The target is a thioesterase from Gammaproteobacteria.

Target sequence: MARVQLELPEQFLYTHTINVRMTDLNTGKHVGNDQMISLLSEARYRFFCDIDYSQERIVVTDLVANYLAESFARDDLQFEVGLMDFNKYGADLIFRVTKQPSGQLVVLAKQGFVFFDHVTHAVMPMPEDFKAKFSDIT

Starting minibinder sequence: SNRKYEVILKDIDFDPSFTVLVYEDSDGDVTITVVYKKNGVEEILVMVKPKGTKVTVEKVDGKTLIITIEEN

Structure prediction before any mutation:
């Protein structure tokens, strides 16, 4: 598989720190790829809470994740969350995950999402109230 | 250059809730939405493809969906 380079946004919009728990580990005693996806989902949920917007209104589409270092129980992982590549239906979430206090890069990830109407099962244009929250970066 | 590939969803329950929508918007962009059940759990697959994309959808063997995508 060709390596995918991920561009970063000019600024991150949200930061949250997660202390790695024993239940976040795989059998090899480190945070596995599957567990990291779950932690990214937690950071996404918290970001949407922070901007007071329901993530029930979106469907995630794709994920590219670069796993650059291992993390272990009791590590403090800082999750920085940003938005980029806005389009008519959605945008991409960008995650930068670092160990604290060292600053060691653990994961870079990009996750697309689109707005979705669960009654009609159709992709819908990005709502104006969402656009308004991010007008300076769209 | 052109890319042609398949997205294959296996072990689908084609019950009455199964939905496939292929929609071309006014700019020519193509959206593909599949609402399906797998192991009793509802899943939603959404793809948005650029103008000129051709999409073919086929059910096979009673439990598999093949989506053929040809990008220009």

All structures and binding effects described here are computed, and confirming them would take experiments.

## Trial 1: Aspartate at 19

With p.Thr19Asp, the binder is predicted to bind better than the starting design. Thr19, on the binder's second strand, only grazes target His121, whereas aspartate rests against it and forms a hydrogen bond. Binder Thr33 also gains packing against His121 and a hydrogen bond to its backbone. This fuller engagement of the histidine probably explains the gain, and the variant becomes the current lead.

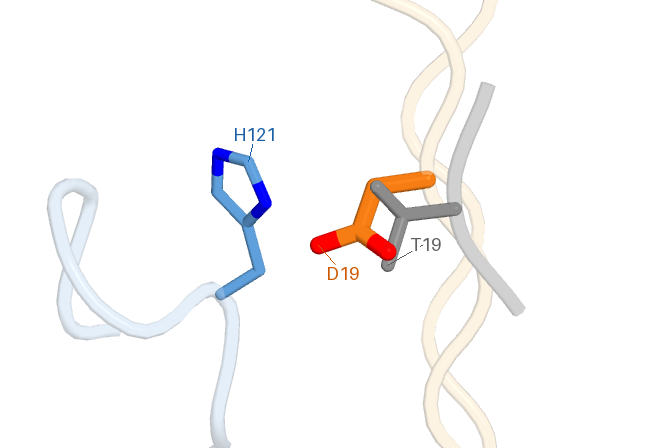
The p.Thr19Asp site beside target His121, with the old side chain in gray, the new one in orange and the target in blue. These views use one predicted model apiece and draw its polar contacts as dashes; only those that persist from model to model count as bonds in the text.

## Trial 2: Tryptophan at 25

The p.Asp25Trp variant is predicted to bind far worse than the current lead. On the second strand, binder Asp25 forms a salt bridge with target Lys88 and a hydrogen bond to target Tyr89. Tryptophan removes the charge and adds a bulky ring, and either could be why no reliable bound structure emerges.

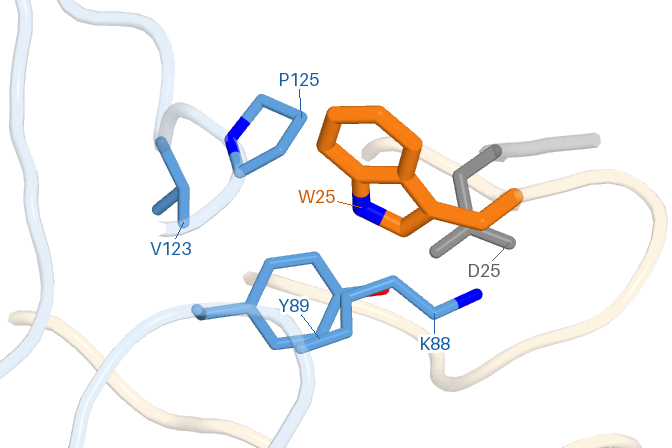
The p.Asp25Trp site with target Lys88, Tyr89, Val123 and Pro125.

## Trial 3: Glycine at 29

Carrying p.Asp29Gly, the design is predicted to bind far more weakly. Asp29, on the binder's third strand, lies against target Lys88 and pairs with its charge. The variant cannot be placed on the target with confidence. Glycine offers neither side-chain interaction, and its flexibility may also loosen the strand.

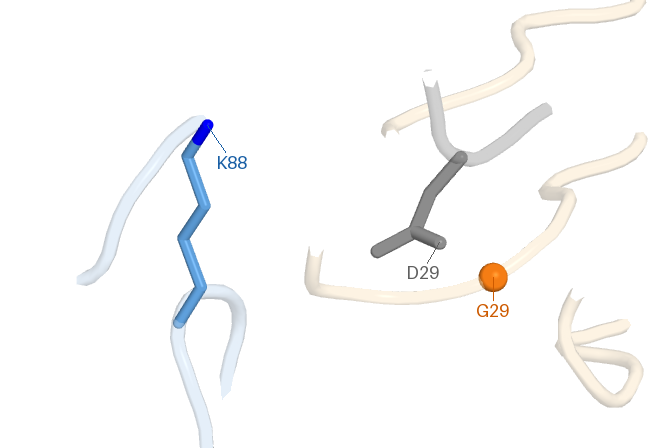
Mutation p.Asp29Gly next to target Lys88.

## Trial 4: Isoleucine at 48

Mutation p.Val48Ile gives a design that is predicted to bind more tightly, and it joins Asp19 in the current lead. Both side chains meet target Tyr89 from the fourth strand, but contacts shift elsewhere. Binder Leu21 now reaches target His121, while binder Tyr23 settles against target Ala122 and hydrogen-bonds to the backbone of target Val123.

In exchange, binder Asp29, Thr31 and Thr33 lose their packing against target Lys88, Tyr89 and His121, respectively. The extra carbon may seat the whole sheet a little differently, with a net benefit.

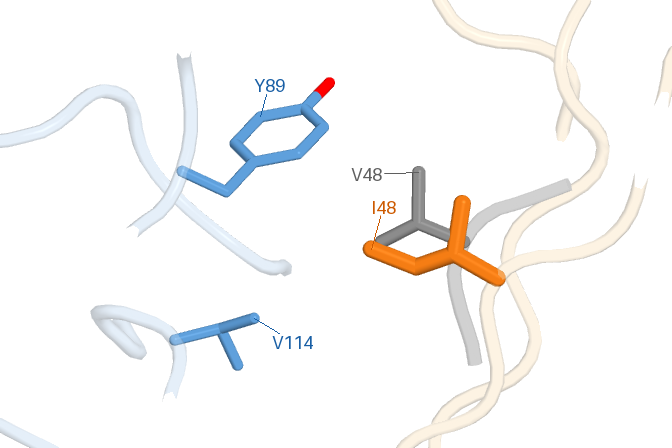
Mutation p.Val48Ile with target Tyr89 and Val114.

## Trial 5: Isoleucine at 23

The p.Tyr23Ile variant is predicted to bind worse than the current lead. Isoleucine at this second-strand position only brushes target Ala122 and loses the tyrosine's hydrogen bond to the backbone of target Val123. The contact between binder Leu21 and target His121 goes too. Tyrosine's reach and hydroxyl group probably both matter here.

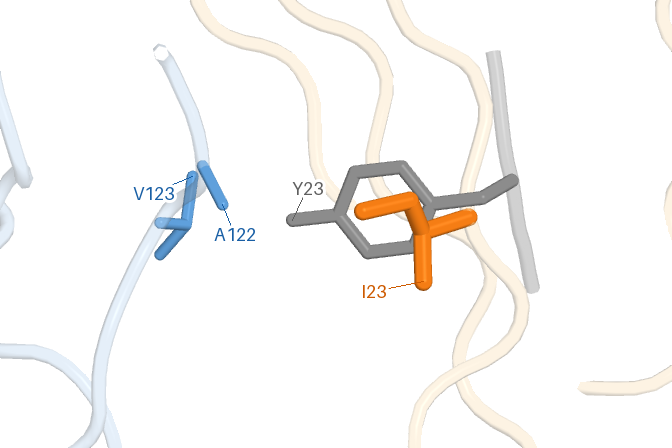
The p.Tyr23Ile site beside target Ala122 and Val123.

## Trial 6: Proline at 27

With p.Asp27Pro, the binder is predicted to bind much more weakly. Asp27 sits in the binder loop between the second and third strands and makes a salt bridge with target Lys88. No dependable complex is obtained for the variant. Proline removes the charge and restricts the backbone, and this trial cannot separate those effects.

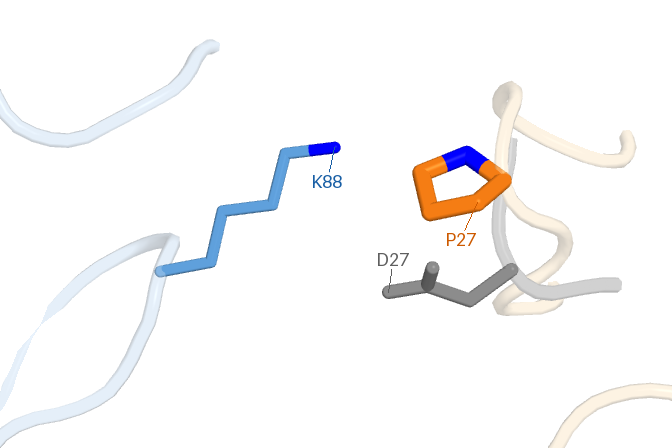
Mutation p.Asp27Pro near target Lys88.

## Trial 7: Methionine at 21

The p.Leu21Met variant is predicted to bind about as well as the current lead. Methionine leans on target His121 from the second strand, as leucine does, suggesting that either nonpolar chain has enough reach. The current lead keeps Leu21.

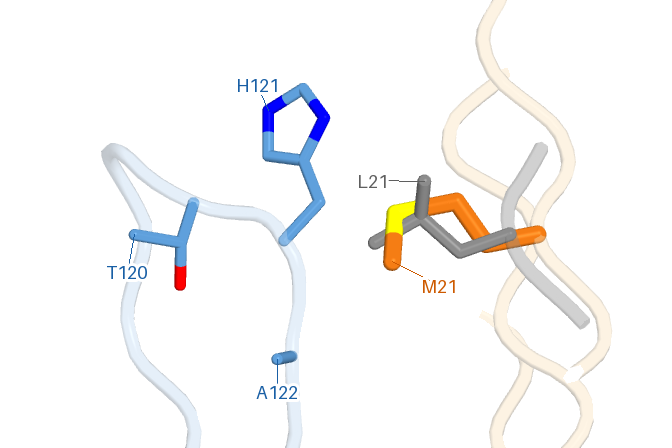
The p.Leu21Met site with target Thr120, His121 and Ala122.

## Trial 8: Methionine at 44

After p.Ile44Met, the design is predicted to bind far worse. Ile44, on the binder's fourth strand, covers the hydrophobic target residues Val59 and Phe116. Methionine is also nonpolar, yet the variant has no convincing placement on the target. Its flexible, unbranched chain may be a poor substitute for isoleucine's compact, strand-favoring shape.

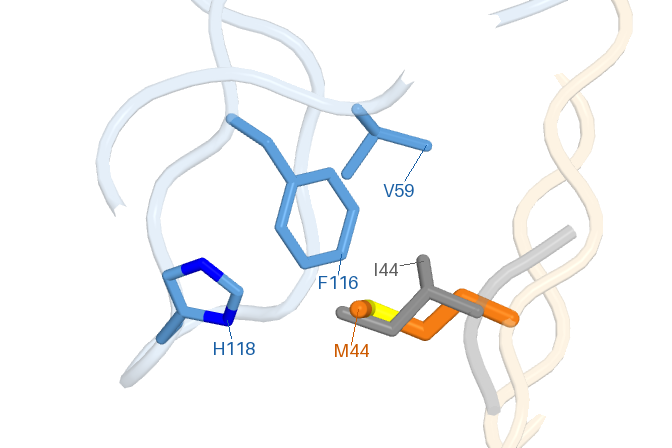
Mutation p.Ile44Met with target Val59, Phe116 and His118.

## Trial 9: Threonine at 21

Mutation p.Leu21Thr yields a binder that is predicted to bind more weakly. Where leucine sits against target His121, threonine hardly makes contact. Since methionine is tolerated here, the likely problem is that threonine is too short or too polar to cover the histidine.

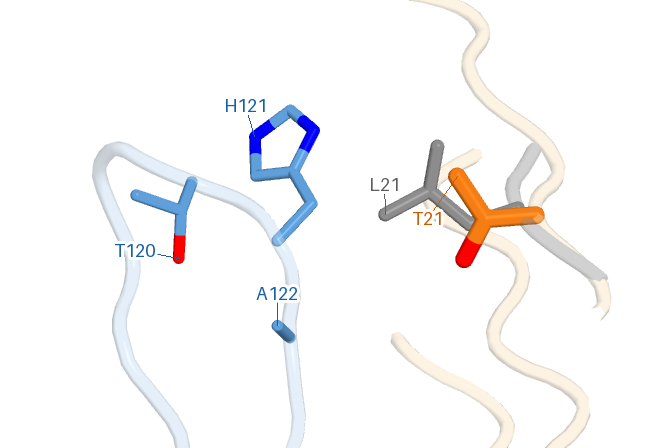
Mutation p.Leu21Thr beside target Thr120, His121 and Ala122.

## Trial 10: Glutamate at 19

The p.Asp19Glu variant is predicted to bind much worse. Glutamate keeps the negative charge, the hydrogen bond to target His121 and the packing against it, so the contacts do not explain the drop. One possibility is that the longer chain makes the same interactions from a less favorable conformation.

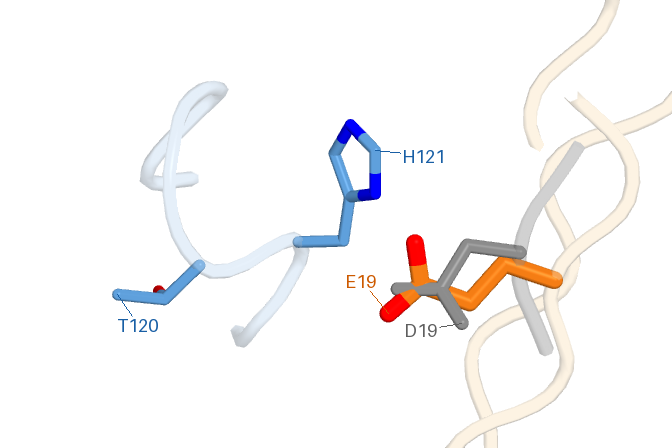
The p.Asp19Glu site with target Thr120 and His121.

## Trial 11: Leucine at 44

With p.Ile44Leu, the design is predicted to bind far more weakly. Leucine still contacts target Val59 and Phe116, but binder Val46 loses its contact with Val59, and binder Leu21 no longer rests on target His121. Moving the side chain's branch point appears to disturb the fit well beyond the mutated position.

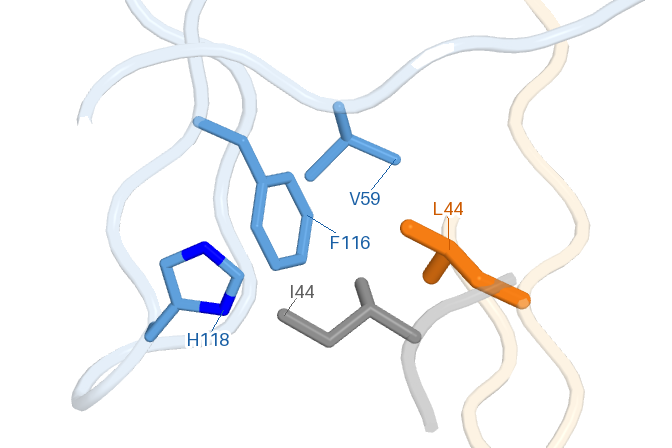
The p.Ile44Leu site among target Val59, Phe116 and His118.

## Trial 12: Glutamate at 10

Mutation p.Lys10Glu leaves predicted binding essentially unchanged. Position 10 lies on the binder's first strand, and neither side chain makes a lasting contact with the target, which probably explains why even a charge reversal is tolerated. Lys10 stays in the current lead.

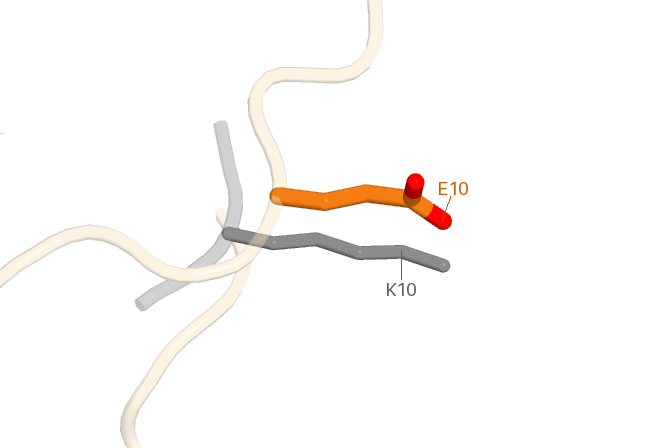
Mutation p.Lys10Glu, with no target residue near enough to be drawn.

## Trial 13: Asparagine at 19

Carrying p.Asp19Asn, the binder is predicted to bind worse. Asparagine preserves the hydrogen bond and packing with target His121, although binder Leu21 loses its contact with that residue. The amide is close to aspartate in size, so the charge may contribute. Glutamate's larger penalty suggests that charge helps only on a chain of suitable length.

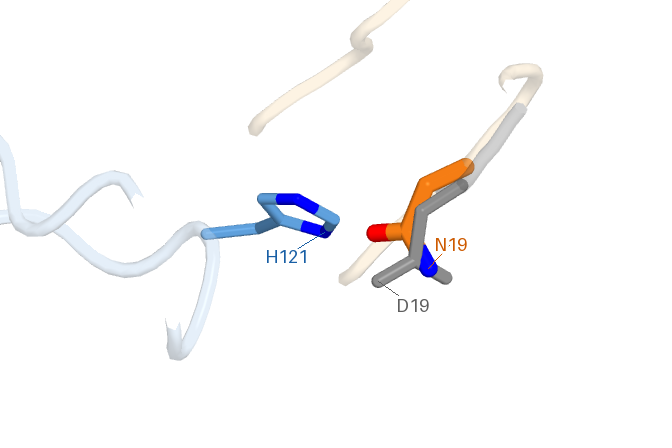
Mutation p.Asp19Asn next to target His121.

## Trial 14: Tyrosine at 33

The p.Thr33Tyr variant is predicted to bind far worse than the current lead. From the third strand, binder Thr33 nestles against target Phe116 and hydrogen-bonds to the backbone of target His121. With tyrosine, the bound arrangement is uncertain, plausibly because a large ring cannot fit where the two chains approach so closely.

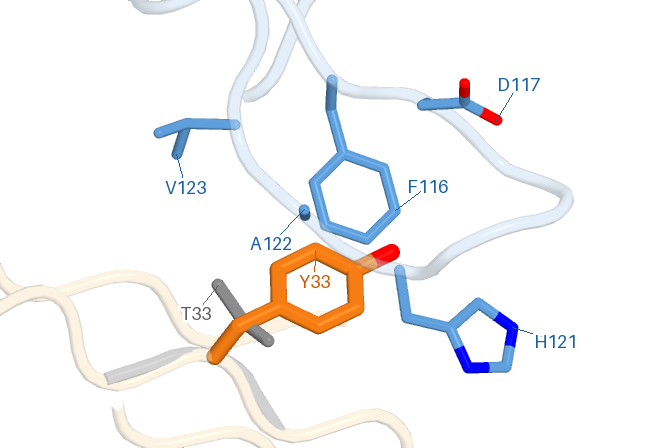
The p.Thr33Tyr variant laid onto the earlier design's pose, with target Phe116, Asp117, His121, Ala122 and Val123.

## Trial 15: Threonine at 25

After p.Asp25Thr, the binder is predicted to bind much more weakly. The aspartate links to target Lys88 and Tyr89, and without it there is again no trustworthy model of the complex. Because small threonine fares as poorly as bulky tryptophan, the missing carboxylate is a likelier cause than crowding.

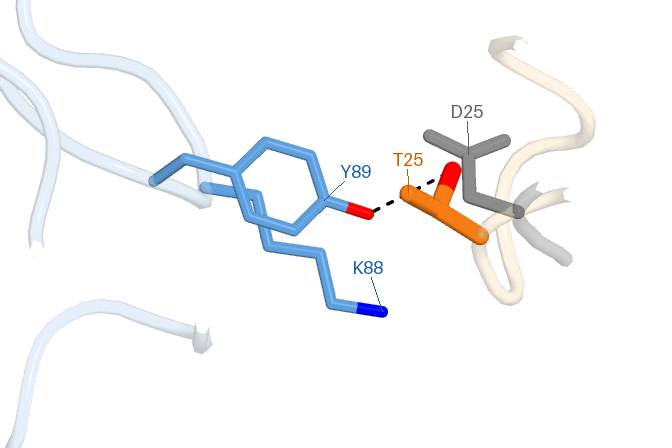
The p.Asp25Thr site beside target Lys88 and Tyr89.

## Trial 16: Tyrosine at 19

Mutation p.Asp19Tyr produces a design that is predicted to bind far worse. A large neutral ring replaces the short acid that hydrogen-bonds to target His121, and no well-defined binding mode is found. Together with threonine, glutamate and asparagine, this points to a position sensitive to both size and charge.

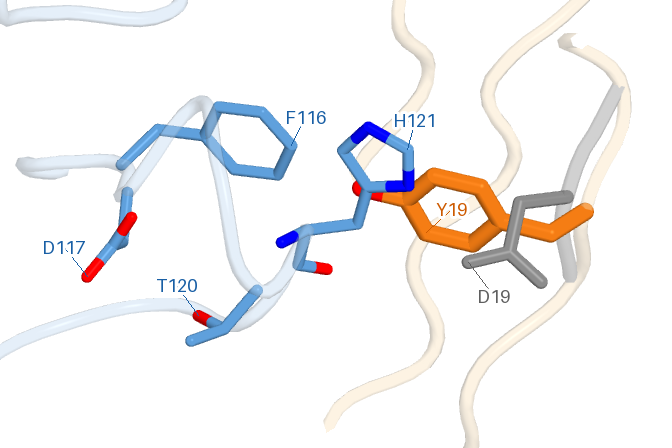
The p.Asp19Tyr variant superimposed on the earlier design's pose, with target Phe116, Asp117, Thr120 and His121.

## Trial 17: Phenylalanine at 44

With p.Ile44Phe, the design is predicted to bind more weakly. Phenylalanine keeps the contacts with target Val59 and Phe116 and adds one with target His118, so contacts alone do not account for the loss. The added surface may soften the penalty relative to methionine and leucine, but all three lack isoleucine's branch at the beta carbon.

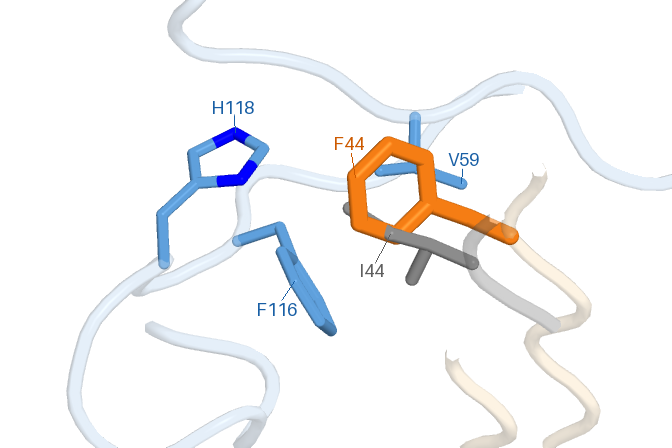
Mutation p.Ile44Phe with target Val59, Phe116 and His118.

## Trial 18: Isoleucine at 31

The p.Thr31Ile variant is predicted to bind more tightly and becomes the current lead. Threonine at this third-strand position contacts only target Val123, while isoleucine spans target Val123 and Tyr89. Binder Thr33 also regains its packing against target His121. Isoleucine keeps threonine's beta branch and offers more nonpolar surface, which likely suits these aliphatic and aromatic neighbors.

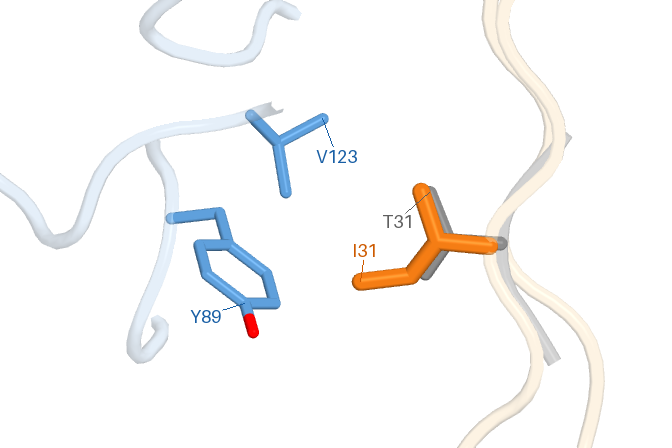
The p.Thr31Ile site with target Tyr89 and Val123.

## Trial 19: Tyrosine at 21

Carrying p.Leu21Tyr, the binder is predicted to bind worse than the current lead. Leucine's packing against target His121 gives way to glancing contacts with target Thr120, His121 and Ala122. The rigid ring seems less able than leucine or methionine to settle against this loop, and leucine is retained.

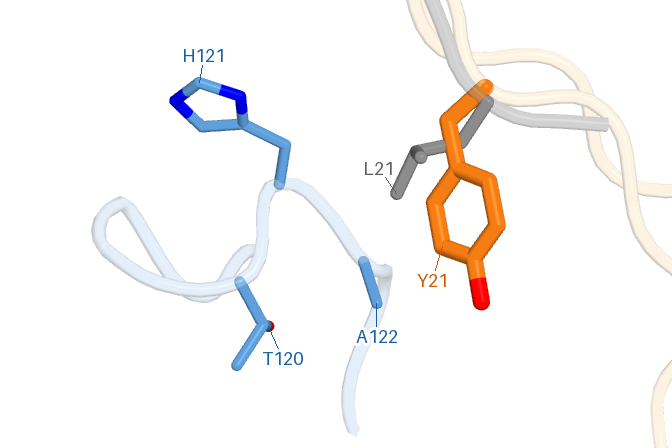
Mutation p.Leu21Tyr near target Thr120, His121 and Ala122.

## What this target wants from a binder

The best design of the series carries p.Thr19Asp + p.Thr31Ile + p.Val48Ile. It is predicted to bind far better than the starting design, and its interface is modelled with confidence.

Final sequence: SNRKYEVILKDIDFDPSFDVLVYEDSDGDVIITVVYKKNGVEEILVMIKPKGTKVTVEKVDGKTLIITIEEN

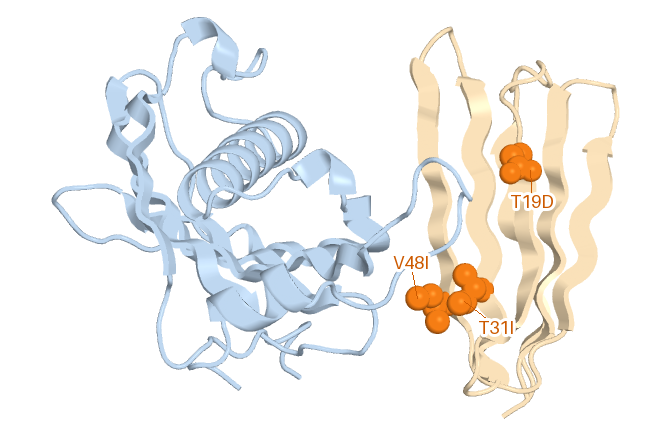
The whole final complex, with the target in pale blue, the binder in pale orange and the side chains that differ from the start as orange spheres.

Around target Lys88, the predictions favor aspartates at binder positions 25, 27 and 29, with Asp25 also hydrogen-bonding to target Tyr89. Every replacement tried in this cluster removes a charge and carries a large predicted cost.

Along the target loop from His121 to Val123, they favor a short acid at binder position 19, leucine or methionine at 21, tyrosine at 23 and a small threonine at 33. The last two hydrogen-bond to the target backbone.

Against target Val59, Tyr89, Phe116 and Val123, the preference is for beta-branched hydrophobic side chains, with isoleucine at binder positions 31, 44 and 48. Binder Val46 adds packing against target Val59, Val114 and Phe116, and binder Val35 meets target His121, though neither valine is varied here.

The predictions argue against aromatic rings at binder positions 19, 21, 25, 33 and 44, and against shorter side chains at 21 and 23. Conservative swaps need equal care: glutamate at 19 and leucine at 44 keep their own contacts, yet both variants are predicted to bind far more weakly.